# Changing an antibody's side chains against flagellar FliJ

The target was the flagellar protein FliJ: MKSRANRLQPAVDLAHDRQEAAMQRLAEQQQKLAKAEQQLDELQKYRAEYAETQGGVSVAAMLNRRQFVERINQVIAQQINEVARQRRYLDGVRDQWREAHAREQALGSVIDRYREQERKSEDRREQAEIDERMQHRRPRRGLS

The starting antibody Fv, numbered sequentially along each chain, was: VH: QVQLKESGPGLVAPSQSLSITCTVSGFSLTSYDVNWVRQPPGKGLEWLGMIKYDGDTNYNSALKSRLSISKDNSKSQVFLKMNSLHTDDTARYYCAREKDDESAYWGQGTTLTVSS VL: DIQMTQSPASLSASVGETVTITCRASGNIEVFLAWYQQKQGKSPQLLVYYVFTLADGVPSRFSGSGSGTQYSLKINSLQPEDFGSYYCQHSDDDSYTFGGGTKLEIK

Predicted complex (target, then binder):
């Protein structure tokens, strides 16, 4: 079998599988970023709630409050850095997906065109066979 | 396992004809196209022509008037003939079989020297 | 007939460097471009076909790119076994056309 589309198909399948794998990695990294963002949001909410409920004014209460706020701020700073790190990973994975997608599209458009050309060629061959049978079923011999 | 092996005369005088045989194994000539490629000493690859699985041939347009490719499917042999040799035809001659529309299986090549 | 113009004709590089070889076609060749490697005294070997697809056993440090009339072969982190000659090649149902070749030498 010498169909050019059939010969191209394994490369198209490989490009599709790689694009699917890249899409899965993109989805996984999006989930990781979303989780990191949610954790940051929860920490910021916790700090805000602590500030609203603070009522004690003793020296001991003021010192405990300062130590706790400093610790919360450190954890929030660490989480801000974690969100930034996950966003950079997402950018990298998105670029990989863009490349895999472009390769799949390039190969896909060519194989689709070749499959259409082959289908049209087969339809012309079938029509010619039908026309030939109709001509042979209507033979006319002139008596002139 | 797919193998191709070229055999030819080695040395030929100018104006004479070249005949090189490619003997193949591990596949049928009725299922695959075979290409001929040459490489002059220190220079690049030049496609000469092909014979398709069904026997059709195509040639490099610059060399078409001097080339003929044929095959014997039952003997697993492909033949390259080139007429009116010049010293510029000195090269290593390869036969190659396709994989995924590209020549992926190559013979070792055989050297032709055209010298007076 | 499609003509393939390959550059550079020769290139010197050190182990560990990244190099890029380019090939320009005289008309749109879509995805029908391959790259071959030829080591001194050996037959050519297929590296890349359909622009992007690595042949079996070819290391991932090789990559192909391009579309239309402009194509490239990139070799990341050169290894000693990568030195030799490289050829691009266009094919259609009726003919093949090779680029002029690039000799990659160790510095």
């Amino acid at each position: 079998m010498k169909s050019r589309a059939n010969r191209l198909q394994p490369a198209v399948d490989l490009a599709h599988d790689r694009q699917e794998a890249a899409m899965q990695r993109l989805a996984e990294q999006q989930q990781k970023l979303a989780k990191a963002e949610q954790q940051l949001d929860e920490l910021q909410k916790y700090r805000a709630e602590y500030a609203e409920t603070q009522g004690g004014v003793s020296v001991a209460a003021m010192l405990n409050r300062r130590q706790f706020v400093e610790r919360i701020n450190q954890v929030i700073a660490q989480q801000i850095n974690e969100v930034a790190r996950q966003r950079r990973y997402l950018d990298g994975v998105r670029d990989q997906w863009r490349e895999a997608h472009a390769r799949e599209q390039a190969l896909g458009s060519v194989i689709d065109r070749y499959r259409e050309q082959e289908r049209k060629s087969e339809d012309r061959r079938e029509q010619a066979e039908i026309d030939e049978r109709m001509q042979h079923r209507r033979p006319r011999r002139g008596l002139s | 396992q797919v193998q191709l092996k070229e055999s030819g005369p080695g040395l030929v005088a100018p104006s004479q004809s070249l005949s090189i045989t490619c003997t193949v194994s591990g596949f049928s000539l009725t299922s695959y196209d075979v290409n001929w490629v040459r490489q002059p000493p220190g220079k690049g690859l030049e496609w000469l022509g092909m014979i398709k699985y069904d026997g059709d041939t195509n040639y490099n347009s610059a060399l078409k008037s001097r080339l003929s490719i044929s095959k014997d499917n039952s003997k697993s042999q492909v033949f390259l003939k080139m007429n009116s040799l010049h010293t510029d035809d000195t090269a290593r001659y390869y036969c190659a079989r396709e994989k995924d529309d590209e020549s992926a299986y190559w013979g070792q090549g055989t050297t032709l020297t055209v010298s007076s | 007939d499609i003509q393939m113009t390959q550059s550079p004709a020769s290139l010197s590089a050190s182990v560990g460097e990244t190099v890029t070889i380019t090939c320009r076609a005289s008309g749109n060749i879509e995805v029908f471009l391959a790259w071959y490697q030829q080591k001194q005294g050996k037959s050519p070997q297929l590296l890349v076909y359909y622009v992007f697809t690595l042949a079996d056993g070819v290391p991932s440090r090789f990559s192909g790119s391009g579309s239309g009339t402009q194509y490239s072969l990139k070799i990341n982190s050169l290894q000693p076994e990568d030195f030799g000659s490289y050829y691009c090649q266009h094919s259609d149902d009726d003919s093949y056309t090779f680029g002029g070749g690039t000799k990659l030498e160790i510095k």

All structures and binding effects here came from computation rather than measurement.

1. The first variant changed VL phenylalanine 52 to isoleucine and VL aspartate 93 to valine, and predicted affinity was far lower. Phe52 had rested against FliJ Arg103 and Ala106, while Asp93 had formed a salt bridge with FliJ Arg4. The variant could not be placed reliably on the target, and losing either the ring or the charge might have been responsible.

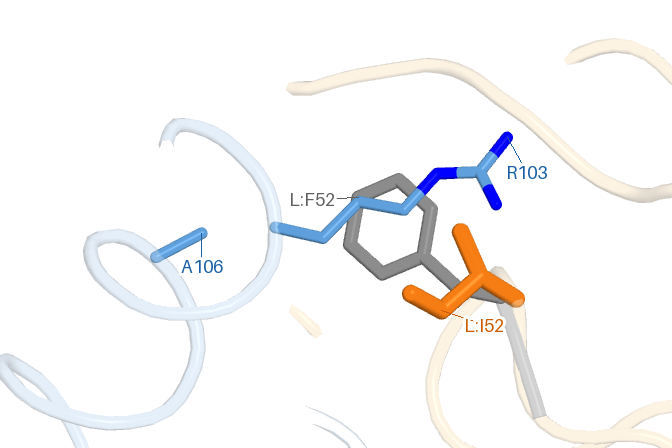
VL phenylalanine 52 to isoleucine, overlaid on the parent's pose, with the old side chain gray, the new one orange, and FliJ Arg103 and Ala106 blue. These views use one predicted model apiece and draw its polar contacts as dashes; some don't hold up in repeat predictions, and the text doesn't count them.

2. Relative to the parent sequence, VL phenylalanine 52 to leucine with VL aspartate 93 to serine was predicted to bind far worse. Leucine kept the hydrophobic character but not the flat ring, and serine was polar but could not form the salt bridge to FliJ Arg4. No dependable structure emerged, and the two effects could not be separated.

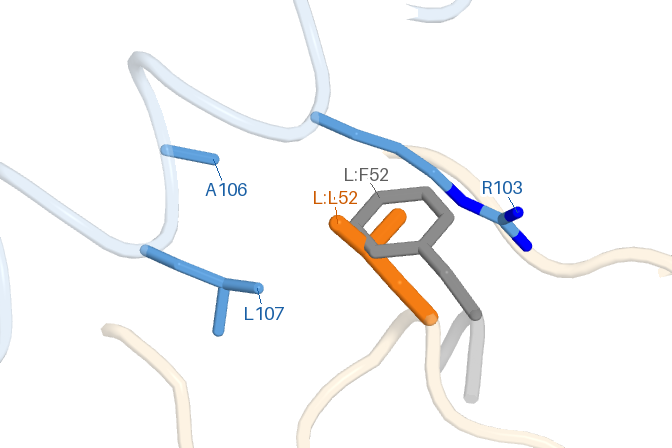
VL phenylalanine 52 to leucine, beside FliJ Arg103, Ala106 and Leu107.

3. For the variant with VH serine 31 to glycine and VL glutamate 30 to tryptophan, computed affinity fell sharply. Ser31 had made a backbone hydrogen bond with FliJ Lys2, and Glu30 a salt bridge with FliJ Arg113. The new contacts were uncertain, but tryptophan could not supply that charge, and glycine may have loosened its loop.

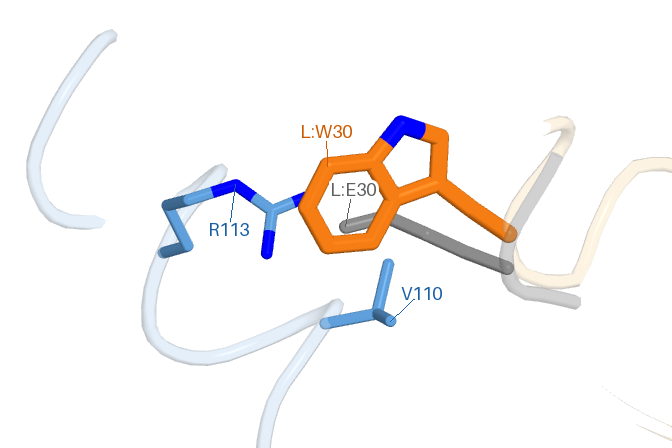
VL glutamate 30 to tryptophan, overlaid on the parent's pose near FliJ Val110 and Arg113.

4. Modelled binding deteriorated after changing VL valine 51 to alanine and VL phenylalanine 52 to tryptophan. Val51 had made no steady contact with the target. The larger ring may have fitted poorly against FliJ Arg103 and Ala106, or alanine may have given the loop less support, but the complex was too uncertain to tell.

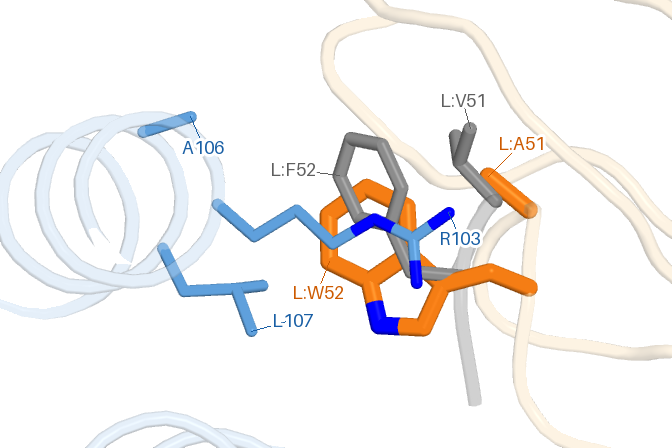
VL valine 51 to alanine and phenylalanine 52 to tryptophan, with FliJ Arg103, Ala106 and Leu107.

5. VL phenylalanine 52 to valine, on its own, was a large predicted regression from the parent sequence. No convincing binding arrangement remained, and this time the loss belonged to one position. A short, branched side chain probably could not cover the surface at FliJ Arg103 and Ala106 as the ring had.

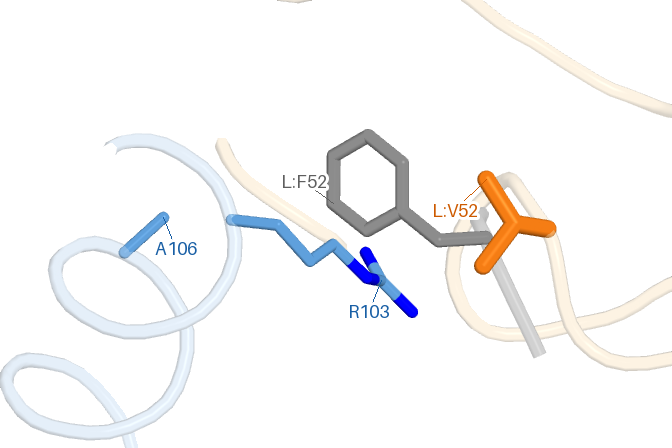
VL phenylalanine 52 to valine, facing FliJ Arg103 and Ala106.

6. Changing VH tyrosine 32 to histidine and VL threonine 53 to serine destabilized the modelled complex. Tyr32 had only brushed FliJ Lys2, and Thr53 had grazed FliJ Ala11 and Leu14. Such faint contacts did not explain the loss, and the variant's position on the target was unresolved.

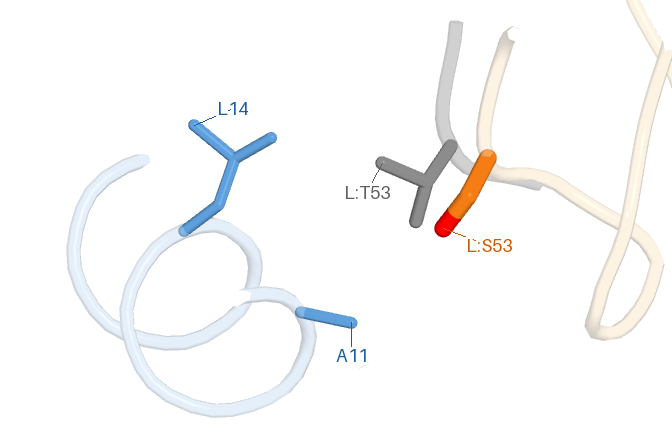
VL threonine 53 to serine, near FliJ Ala11 and Leu14.

7. Once VL tyrosine 50 was changed to arginine, expected affinity was lower. The tyrosine had lain against FliJ Leu8 and Ala11, and no trustworthy contacts could be assigned to its replacement. A positive charge probably suited this nonpolar patch poorly, especially with FliJ Arg7 close by.

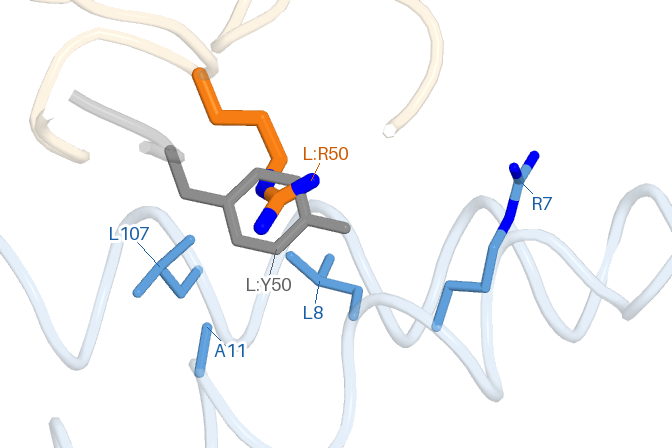
VL tyrosine 50 to arginine, among FliJ Arg7, Leu8, Ala11 and Leu107.

8. Compared with the parent sequence, VL phenylalanine 32 to valine was predicted to bind worse. The ring had touched FliJ Arg4, Val110 and Tyr114, linking two stretches far apart in the target's sequence. Valine was likely too small to span them, although the variant gave no reliable structure to confirm this.

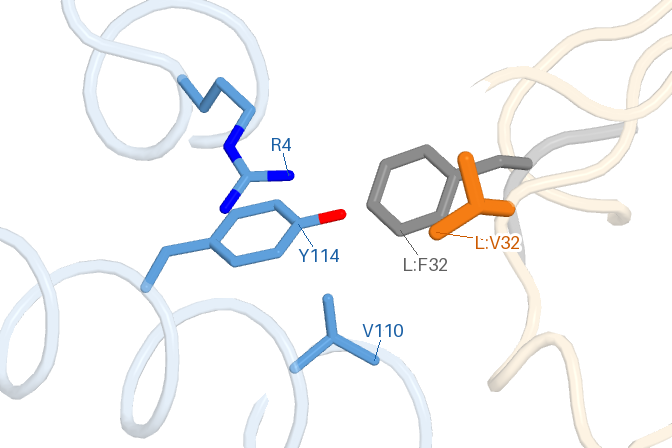
VL phenylalanine 32 to valine, with FliJ Arg4, Val110 and Tyr114.

9. With VH aspartate 101 changed to serine, computed affinity fell. Asp101 had formed salt bridges with FliJ Arg4 and Arg7 and also pressed against the latter. The variant's placement was unclear, but a neutral hydroxyl was plausibly a poor substitute for an acid beside two arginines. The starting design remained the parent sequence.

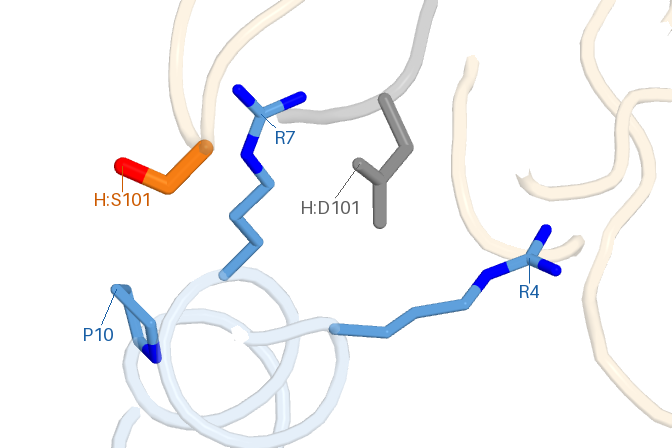
VH aspartate 101 to serine, overlaid on the parent's pose beside FliJ Arg4, Arg7 and Pro10.

10. After the change of VL aspartate 93 to glutamate, predicted binding improved. Aspartate had formed a salt bridge with FliJ Arg4, whereas glutamate packed against that residue. Its extra methylene may have allowed a better fit while keeping a negative charge near the arginine. This variant became the parent sequence.

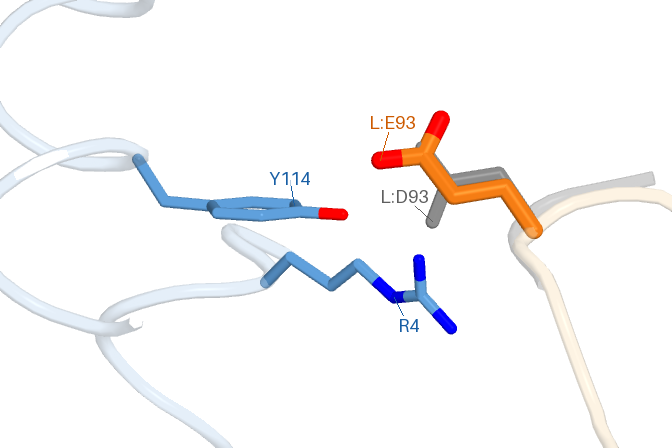
VL aspartate 93 to glutamate, next to FliJ Arg4 and Tyr114.

11. VH lysine 99 to aspartate with VH aspartate 100 to glutamate was a predicted step back from the new parent sequence. Position 99 had no steady target contact before or after. Asp100 had only grazed FliJ Arg7, while Glu100 packed against it and formed a salt bridge. These apparently helpful contacts did not explain the decline, and the pair was dropped.

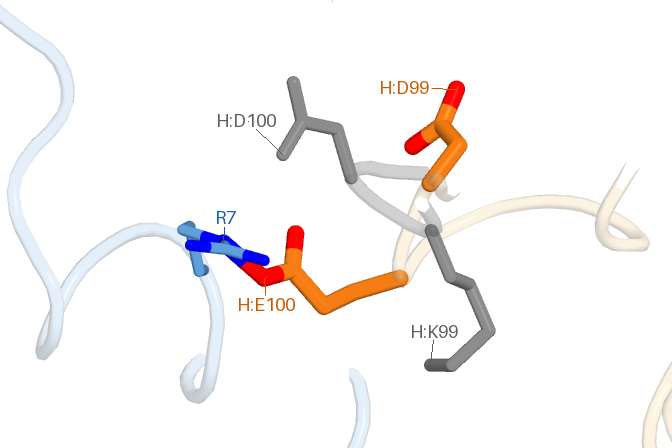
VH lysine 99 to aspartate and aspartate 100 to glutamate near FliJ Arg7, with the parent overlaid on the variant's pose.

12. VH lysine 99 to aspartate alone left the complex's predicted stability about unchanged, and was not kept. Neither side chain engaged FliJ consistently. Since this charge reversal was tolerated, the previous loss probably came from VH Glu100 or from the two changes acting together in an already acidic loop.

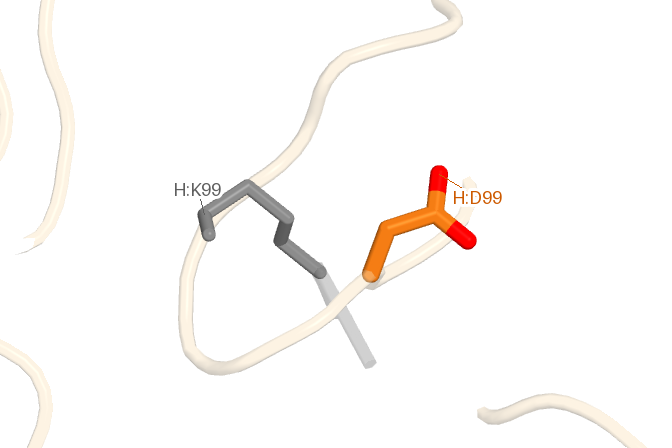
VH lysine 99 to aspartate, with no FliJ residue close enough to be drawn.

13. Once VL phenylalanine 52 was changed to leucine, now without a second change, predicted affinity was far lower. In this parent sequence the ring covered FliJ Arg103, Ala106 and Leu107, and with leucine no clear binding mode was found. Together with the valine result, this suggested that the site needed the ring's broad, flat shape as well as its hydrophobicity.

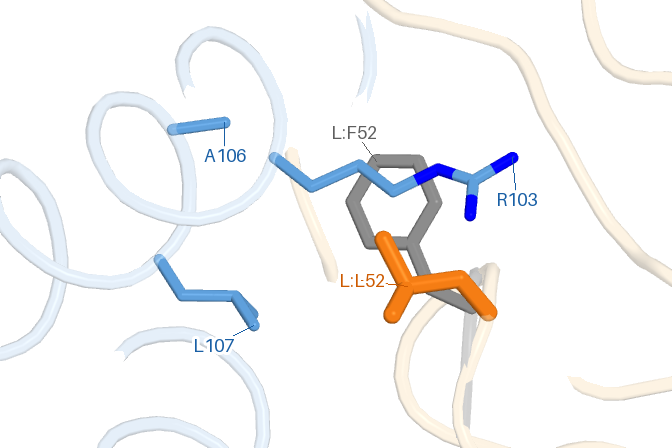
VL phenylalanine 52 to leucine, overlaid on the parent's pose against FliJ Arg103, Ala106 and Leu107.

14. Relative to the parent sequence, VH aspartate 100 to glutamate with VH alanine 104 to leucine was predicted to bind far better. Position 100 still only skimmed FliJ Arg7, and position 104 had no steady target contact in either form. The gains appeared elsewhere: VH Glu102 now packed against FliJ Arg4 and formed a salt bridge with it, and VL Phe32 reached FliJ Leu8. The pair may have reshaped CDR-H3, the third binding loop of VH, and so adjusted how the antibody sat. Leu104 was never tried alone, so neither change could take sole credit. Both entered the parent sequence.

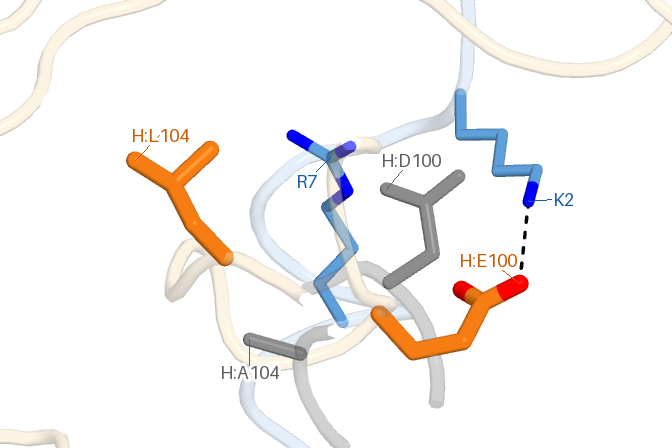
VH aspartate 100 to glutamate and alanine 104 to leucine, with FliJ Lys2 and Arg7.

15. For the variant with VL tyrosine 50 to tryptophan and VL phenylalanine 52 to glycine, computed affinity dropped steeply. Tyr50 had lain against FliJ Arg7, Leu8 and Ala11 and hydrogen-bonded to the backbone of that arginine. Tryptophan lacked its hydroxyl, and glycine left no side chain to meet FliJ Arg103, Ala106 and Leu107. Either could have contributed, and the new interface could not be modelled with confidence.

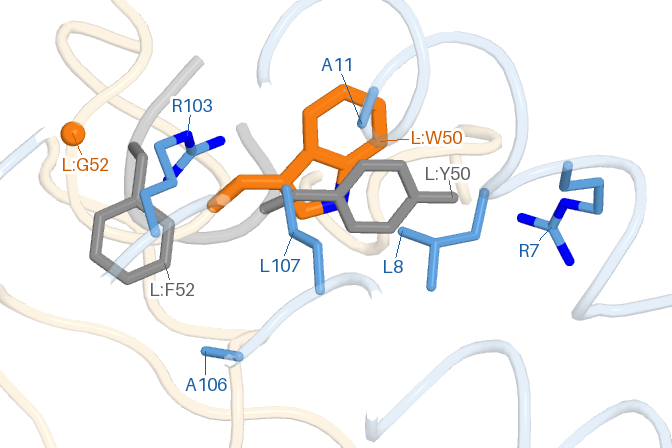
VL tyrosine 50 to tryptophan and phenylalanine 52 to glycine, among FliJ Arg7, Leu8, Ala11, Arg103, Ala106 and Leu107.

16. Changing VH tyrosine 32 to threonine and VL phenylalanine 32 to tyrosine left the modelled complex about as stable as before. The VH change removed a faint contact with FliJ Lys2. The new VL tyrosine held on to FliJ Arg4 and Tyr114 but lost Leu8 and Val110. Elsewhere, VL Val31 picked up FliJ Leu8, perhaps compensating, while VH Glu102 stopped packing against FliJ Arg4. Keeping a ring at VL 32 seemed to preserve what valine had not, but the parent sequence stayed as it was.

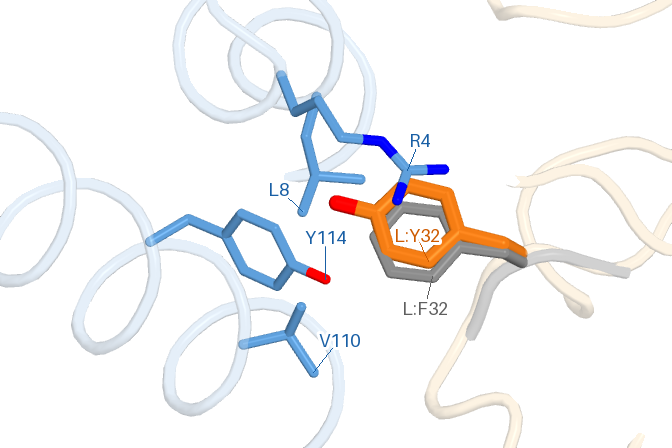
VL phenylalanine 32 to tyrosine, with FliJ Arg4, Leu8, Val110 and Tyr114.

17. VH glutamate 102 to proline with VL phenylalanine 52 to tyrosine was a large predicted regression. Glu102 had leaned on FliJ Arg4 and Arg7, forming a salt bridge with Arg4. Proline removed that charge and restricted the backbone, while tyrosine added a hydroxyl to the ring that had met FliJ Arg103, Ala106 and Leu107. With two changes and no dependable structure, the cause remained open.

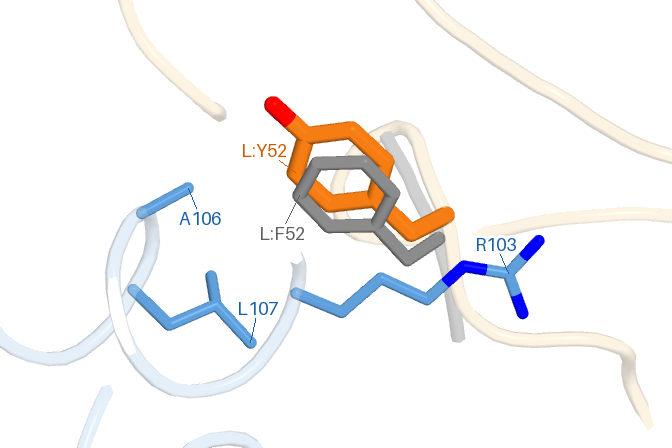
VL phenylalanine 52 to tyrosine, beside FliJ Arg103, Ala106 and Leu107.

The best design was variant 14, which carried VL aspartate 93 to glutamate, VH aspartate 100 to glutamate and VH alanine 104 to leucine. It was predicted to bind far better than the start, with moderate confidence in its modelled interface.

Its sequence was: VH: QVQLKESGPGLVAPSQSLSITCTVSGFSLTSYDVNWVRQPPGKGLEWLGMIKYDGDTNYNSALKSRLSISKDNSKSQVFLKMNSLHTDDTARYYCAREKEDESLYWGQGTTLTVSS VL: DIQMTQSPASLSASVGETVTITCRASGNIEVFLAWYQQKQGKSPQLLVYYVFTLADGVPSRFSGSGSGTQYSLKINSLQPEDFGSYYCQHSDEDSYTFGGGTKLEIK

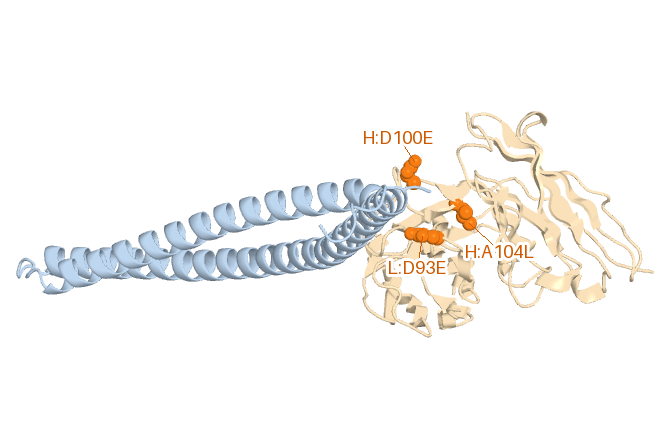
The whole final complex, with FliJ pale blue, the antibody pale orange, and the side chains that differ from the start as orange spheres.

Against FliJ, the predictions favored a group of VL aromatic rings on the target's helices. Phenylalanine at VL 52, facing FliJ Arg103, Ala106 and Leu107, was the clearest preference: every variant that replaced it fared worse, though only valine and leucine were tried alone. Tyrosine suited VL 50, against FliJ Arg7, Leu8 and Ala11. VL 32 appeared to accept phenylalanine or tyrosine against FliJ Arg4 and Tyr114, and VL Val31 added nonpolar contact with FliJ Leu107 and Val110.

Around those rings, the predictions favored acids facing the target's arginines. In the final model, VH Glu102 and VL Glu93 met FliJ Arg4, VH Glu98 paired with FliJ Arg7, and VL Glu30 paired with FliJ Arg113 while hydrogen-bonding to FliJ Tyr114. VH Glu100 and Leu104 were favored as a pair, apparently acting indirectly. The changes to avoid were smaller aliphatic side chains at VL 32 or 52, arginine at VL 50 and, at least in the starting design, loss of the acid at VH 101.